Side-chain replacements in a minibinder against a Rhodobacterales virulence factor domain-containing protein

Target sequence: MAQITLVYWRDIPAQIIAGKGRRGVKKPLPERFEQAIDRAAMKIGAKDSDAYLAEWRKVAAGEEPGDDAEAAEAVLARILSDYDTARLRALIANDGWEPPSS

Starting binder sequence: SKEKEEALRKLEILRKGAEELIKAAEKYGEERYAEEIEEVAKEFFKIVESIPGLSEESFGKLAREAALAYLNQDLKSAKEILEMMKELIKENQ

Folding the sequences together gives this model.
């Protein structure tokens, strides 16, 4: 079992951390997530470092079976499935936040 | 411009400090230097914020990597922003 931490900017995932402490496996997400964050963050006036940094967060996301690397890969696969193109586009359109459900 | 010259001066000072910090963290363990890594990342982001004329793409990449180093306080992230500092200095000489 590996502890899972997710790194977000607002509601957009940025990184998976599997394992404890600074020695945990850090799994980057594909470029489309980075691009979504950058596009959404432009509206903050991205030249205010305190405001931009305040929206980055670590979220405890439970435990995942396997060692740290196996767990990171499983979580990555789940995030890729959950955050399809339409969801990322909606997040960008709503300034990095999940839109309200209809 | 005066703003760019001042930003580059600060960046060179920060780059030298970051190199020494990374050497120390490699030798004695990154856990001991988490606060220092955090401060380097925050200062880097403030310097980047002050550089006039950066493209949106360049700023976005620099800001995101600085934020990850700030949040994670780890050696890998510190090394990434050190390389970005070096590239910025080189591009603006």

The target is a virulence factor domain-containing protein from Rhodobacterales, or possibly one domain of it. The site combines a helical face (Glu34, Asp38, Met42, Ser49, Tyr52, Leu53), strand residues including Gln15, Lys26, Trp56 and Lys58, and loops at Arg22 and Ala46 to Asp48. The 93-residue binder meets it with helix 2, helix 3 and the following loop. Every structure and outcome here is computed, and none comes from a measurement.

The first candidate changes binder glutamine 73 to leucine. The glutamine sits in the loop and hydrogen bonds to target Arg22 through both backbone and side chain. The modelled interaction gets weaker. Leu73 only grazes Arg22, and binder Tyr70 loses contact with target Leu53. The missing hydrogen bonds are a likely cause, and the starting design remains the incumbent, the best so far.

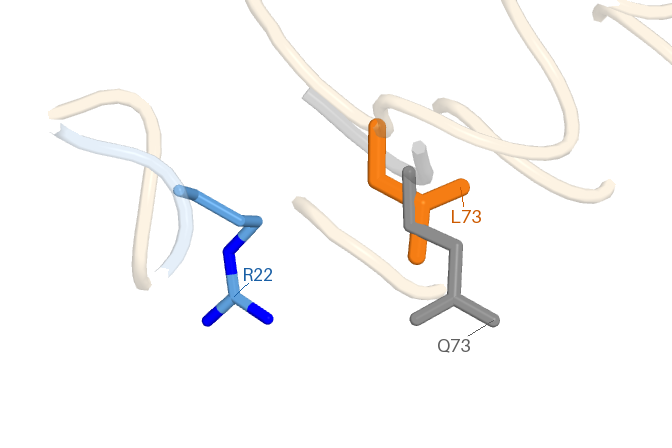
Glutamine 73 to leucine beside target Arg22, with the old side chain gray, the new one orange and the target blue. Only one of the repeated predictions is pictured each time, with dashes for its possible hydrogen bonds; the description keeps to bonds found in a majority of the models.

On binder helix 2, the next replacement is phenylalanine 45 to asparagine. The ring lies against target Ser49, Tyr52 and Leu53. This is predicted to be deleterious. Asn45 keeps only a faint contact with Ser49, probably because it is too short and polar to cover this largely hydrophobic patch.

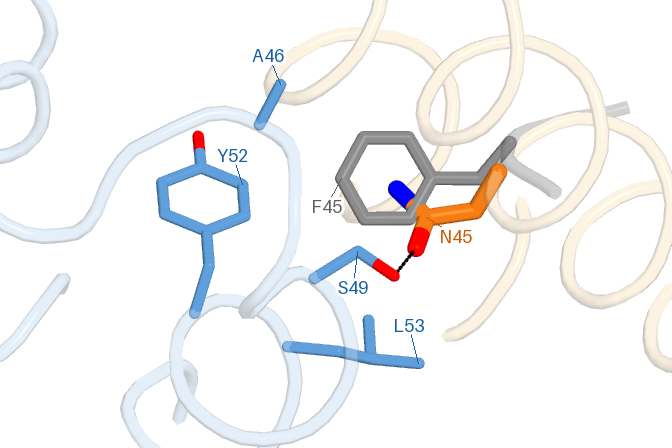
Phenylalanine 45 to asparagine, with target Ala46, Ser49, Tyr52 and Leu53.

Two binder replacements come together: glutamate 30 to tryptophan and alanine 63 to leucine. Glu30, on helix 2, brushes target Arg22, while Ala63, on helix 3, rests on target Tyr52. The pair is predicted to be neutral and is not kept. Trp30 lies against Arg22 and Leu63 adds target Gly45, but binder Phe45 loses target Ser49 and Tyr52. Gains and losses across the interface may cancel.

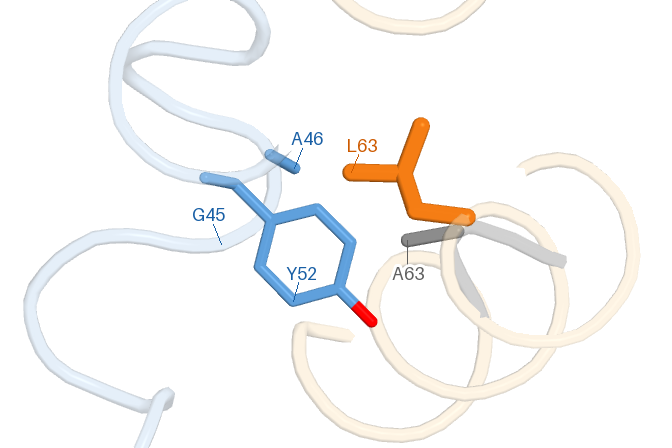
Alanine 63 to leucine, with target Gly45, Ala46 and Tyr52.

Another candidate combines alanine 63 to methionine with alanine 67 to methionine on binder helix 3. These alanines touch target Tyr52 and Trp56, respectively. The modelled interaction gets much weaker. The binder can no longer be placed reliably, so its new contacts are unknown. Long side chains may crowd the target's aromatic rings, though neither replacement can be blamed alone.

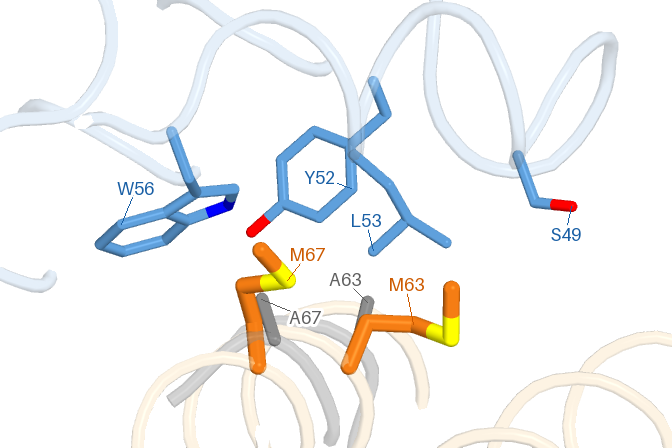
Alanines 63 and 67 to methionine, with target Ser49, Tyr52, Leu53 and Trp56.

Next on that helix is leucine 68 to tyrosine, where the leucine leans on target Trp56. The prediction is strongly deleterious. Again the docking is uncertain; perhaps the longer, rigid ring cannot fit where leucine does.

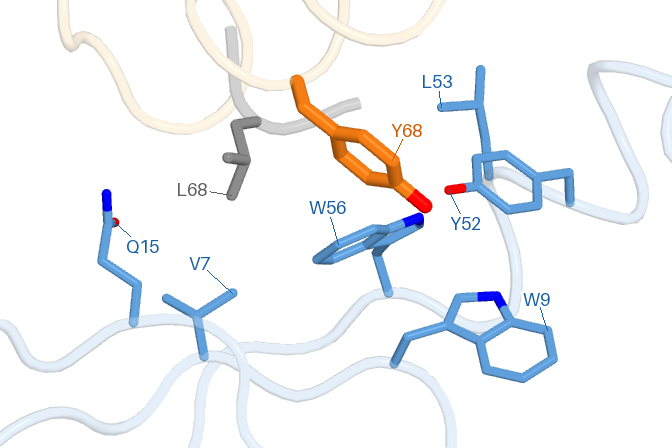
Leucine 68 to tyrosine, overlaid on the incumbent's pose near target Val7, Trp9, Gln15 and Trp56.

Back on binder helix 2, the replacement is glutamate 49 to phenylalanine. The glutamate lies along target Lys47, Asp48 and Ser49, hydrogen bonding to the backbone of the latter two, with its charge near that of Asp48. The modelled interaction gets stronger, and this candidate becomes the incumbent. Phe49 covers target Ala46, Asp48, Ser49 and Tyr52. Ring packing, perhaps helped by relief of charge repulsion, appears to outweigh the lost hydrogen bonds.

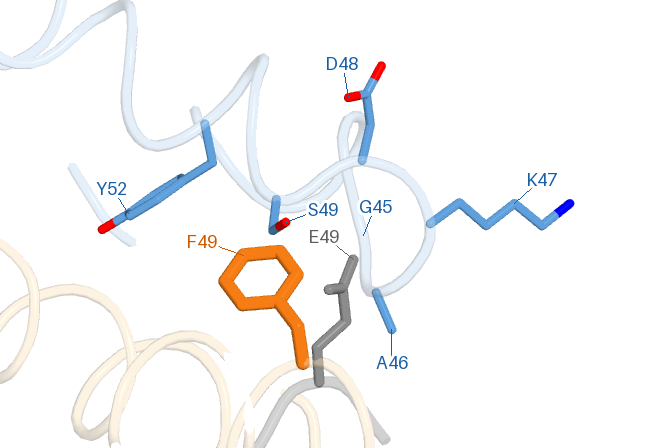
Glutamate 49 to phenylalanine, with target Gly45 through Ser49 and Tyr52.

The next candidate pairs glutamate 31 to tryptophan with phenylalanine 49 to leucine, both on binder helix 2. Glu31 skims target Arg22 and Arg23, and Phe49 has the contacts just described. Together they are predicted to be strongly deleterious. Trp31 hardly reaches Arg22, Leu49 retains only Ala46 and Ser49, and binder Ala34 loses Arg22. Thinner packing is a plausible cause, but the pair does not separate the two effects.

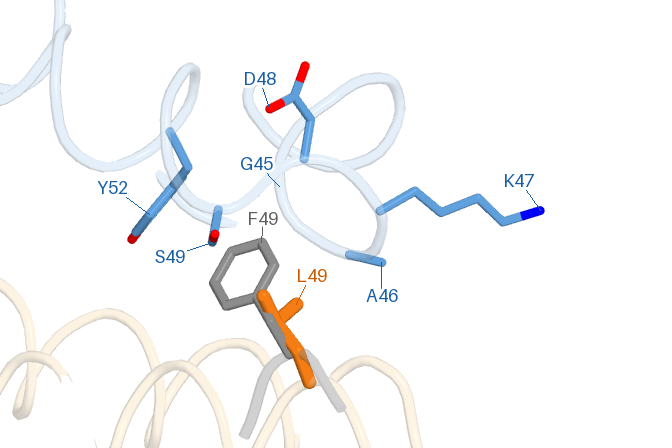
Phenylalanine 49 to leucine in the paired candidate, with target Gly45 through Ser49 and Tyr52.

Binder phenylalanine 49 to leucine is then tried alone, replacing the ring that meets target Ala46, Asp48, Ser49 and Tyr52. The modelled interaction gets far weaker, so this replacement suffices for a large loss. Leu49 holds only Ser49, suggesting that hydrophobicity cannot substitute for the ring's reach and flat face.

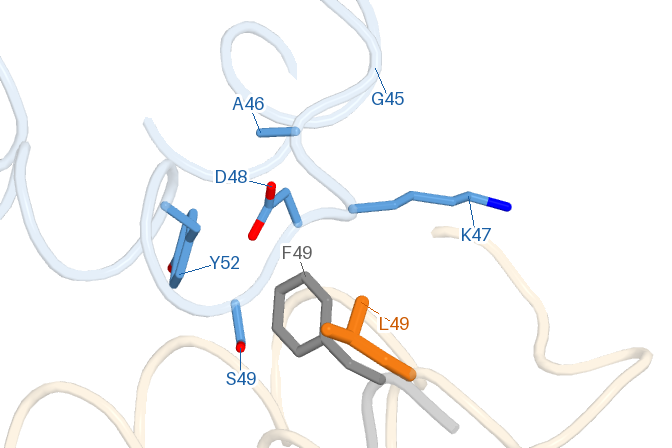
Phenylalanine 49 to leucine alone, with target Gly45 through Ser49 and Tyr52.

On binder helix 3, phenylalanine 59 to tyrosine accompanies glutamate 65 to arginine. Phe59 touches target Ala46, and Glu65 sits near the like-charged target Glu34. The modelled interaction is essentially unchanged, and the incumbent stays. Tyr59 keeps Ala46, Arg65 finds no lasting partner, and binder Phe49 loses target Tyr52. That loss may offset any relief of repulsion.

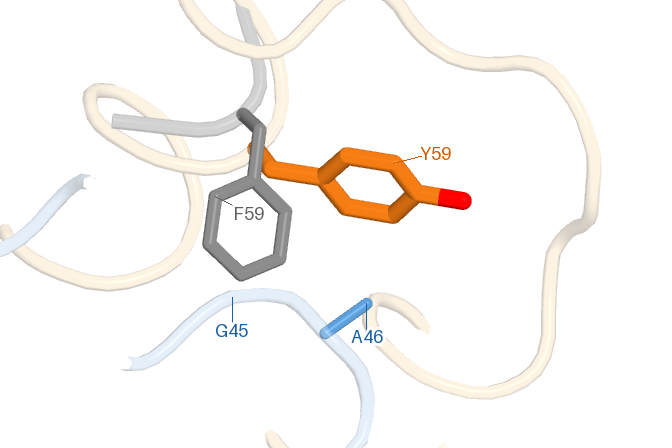
Phenylalanine 59 to tyrosine, with target Gly45 and Ala46.

Near the end of binder helix 3 comes leucine 71 to tryptophan. In the incumbent, this leucine contacts target Trp56 and its backbone hydrogen bonds to target Lys58. A strongly deleterious effect is predicted. No dependable arrangement of the complex emerges, possibly because the indole is too bulky to sit against the target's strands.

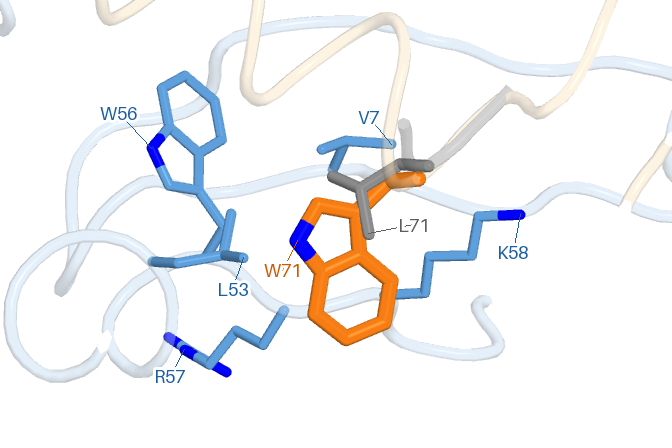
Leucine 71 to tryptophan, with target Val7, Leu53, Trp56, Arg57 and Lys58.

Lysine 61 to threonine alters a binder helix 3 residue that scarcely meets target Asp38. It is predicted to be neutral and is not carried forward. Thr61 makes similarly marginal contact, so this position seems to contribute little.

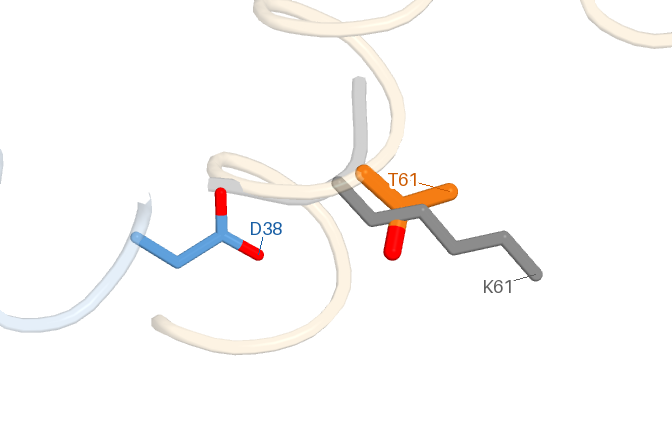
Lysine 61 to threonine, with target Asp38.

The following candidate changes binder phenylalanine 49 to isoleucine, at the contact with target Ala46, Asp48, Ser49 and Tyr52. The modelled interaction becomes much weaker. Ile49 reaches only Ser49, and a new contact between binder Leu71 and target Arg57 does not compensate. Like leucine, isoleucine probably cannot span the patch.

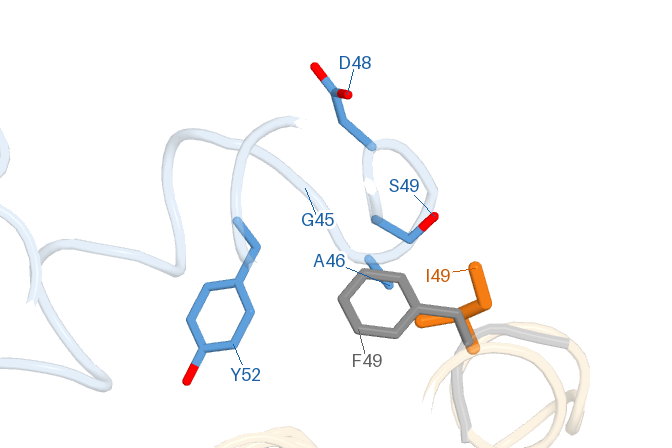
Phenylalanine 49 to isoleucine, with target Gly45, Ala46, Asp48, Ser49 and Tyr52.

Binder phenylalanine 59 to isoleucine replaces the ring resting on target Ala46. The prediction is neutral, leaving the incumbent in place. Ile59 has no consistent target contact, and binder Phe49 loses target Tyr52. The ring at 59 appears dispensable, though the contacts do not explain why these losses cost so little.

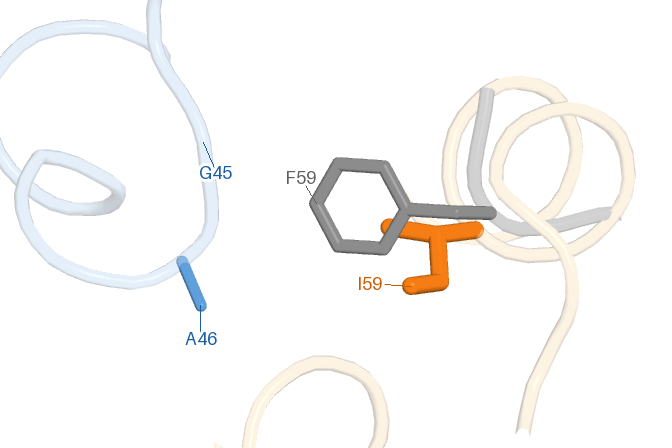
Phenylalanine 59 to isoleucine, with target Gly45 and Ala46.

On binder helix 2, glutamate 31 to aspartate is combined with alanine 34 to tryptophan. Glu31 lightly brushes target Arg22 and Arg23, and Ala34 sits against Arg22. The pair is predicted to be beneficial, and both join Phe49 in the incumbent. Asp31 forms a salt bridge with Arg23, Trp34 lies against Arg22, and binder Gln73 trades a hydrogen bond to Arg22 for packing. Charge pairing and a broad ring both suit arginine, so either or both could be responsible.

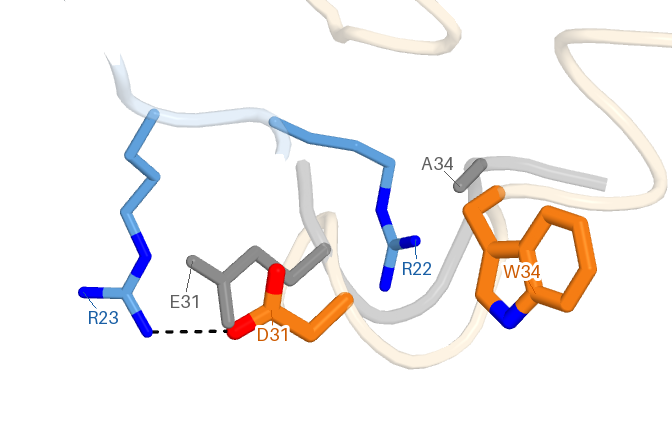
Glutamate 31 to aspartate and alanine 34 to tryptophan, with target Arg22 and Arg23.

Binder tryptophan 34 to arginine then exchanges the indole lying on target Arg22. The modelled interaction weakens, so Trp34 stays. Arg34 makes only glancing contact with Arg22; binder Gln73 also loses its packing there, and binder Phe59 loses a contact with target Met42. Reduced packing and a positive charge beside the target's arginines are likely reasons.

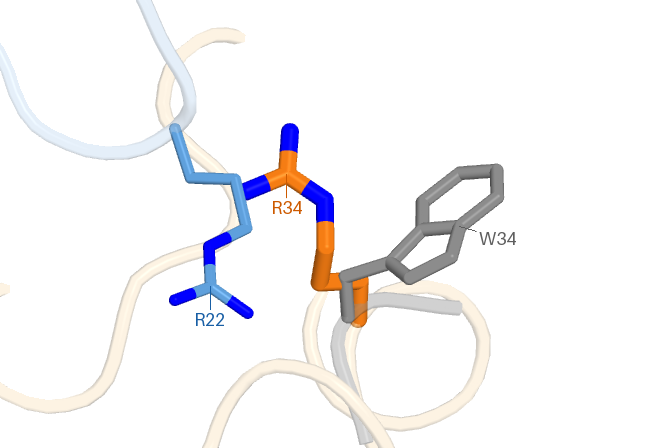
Tryptophan 34 to arginine, with target Arg22.

The next replacement is binder phenylalanine 45 to methionine, where the ring covers target Ser49, Tyr52 and Leu53. The modelled interaction gets stronger, and Met45 enters the incumbent. It touches the same residues, while binder Phe49 regains target Ala46, binder Leu71 packs against target Lys58, and binder Phe59 loses target Met42. A flexible hydrophobic chain may let the helices settle better while preserving the coverage that asparagine lacks.

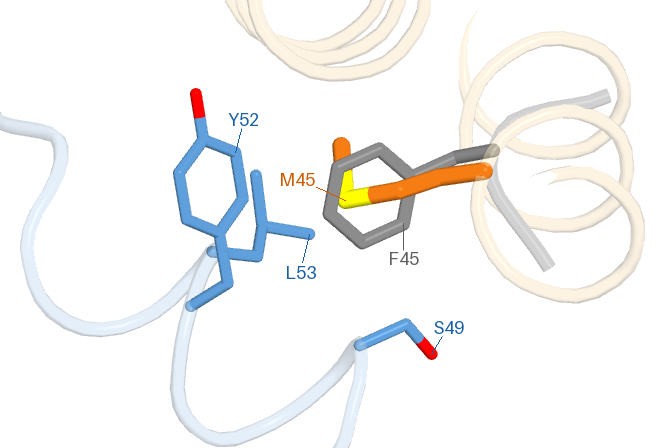
Phenylalanine 45 to methionine, with target Ser49, Tyr52 and Leu53.

In the binder loop, glutamine 73 to glycine removes a side chain that now rests on target Arg22. This is predicted to be neutral and is not adopted. Gly73 hydrogen bonds to Arg22 through its backbone, and binder Glu38 gains a salt bridge to the same arginine. These polar contacts may supply compensation that the leucine candidate lacks, although the backgrounds differ.

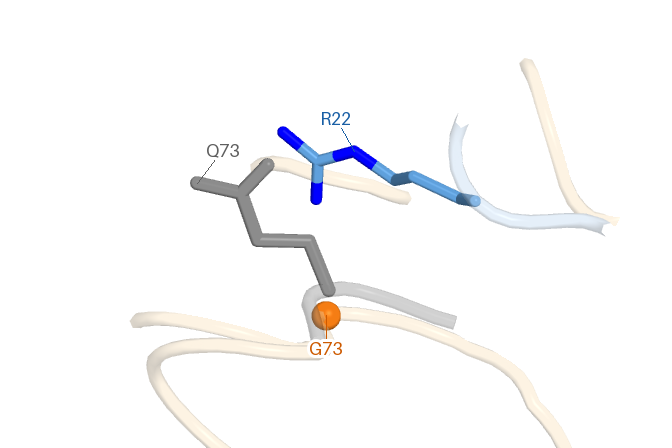
Glutamine 73 to glycine, with target Arg22.

On binder helix 3, glycine 60 to leucine changes a residue just within reach of target Asp38. The modelled interaction stays about level, and the incumbent is retained. Leu60 contacts target Asp38, Ala41 and Met42; why the added packing brings no gain is unclear from the contacts.

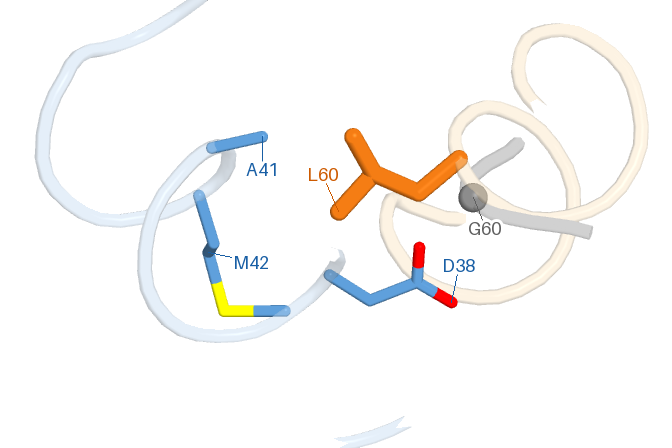
Glycine 60 to leucine, with target Asp38, Ala41 and Met42.

The best design overall carries glutamate 31 to aspartate, alanine 34 to tryptophan, phenylalanine 45 to methionine and glutamate 49 to phenylalanine. Its modelled interaction is much stronger than that of the start, and its interface is predicted with confidence.

Final binder sequence: SKEKEEALRKLEILRKGAEELIKAAEKYGEDRYWEEIEEVAKEFMKIVFSIPGLSEESFGKLAREAALAYLNQDLKSAKEILEMMKELIKENQ

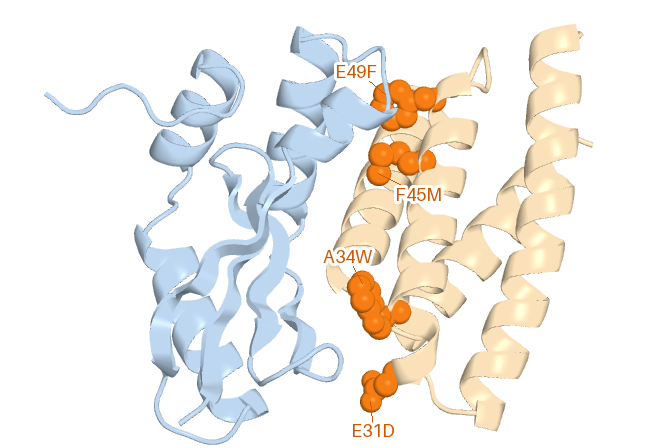
The whole final complex, with the target pale blue, the binder pale orange and side chains that differ from the start as orange spheres.

On binder helix 2, the predictions favor phenylalanine at 49 and methionine at 45, covering the target surface from Ala46 to Leu53. They also favor aspartate at 31 together with tryptophan at 34, facing target Arg23 and Arg22. On helix 3, the favored design keeps alanines at 63 and 67 and leucines at 68 and 71 around target Tyr52 and Trp56. It also retains polar contacts that no candidate tests: binder Arg64 with target Glu34 and Asp38, binder Asn72 with target Gln15, and binder Asp74 with target Lys26.

Binder positions 59, 60 and 61 tolerate the replacements tried without predicted gain. The predictions argue against branched aliphatic residues at 49, a short polar residue at 45, arginine at 34, leucine at 73, large aromatics at 68 or 71, and methionines at 63 and 67 together.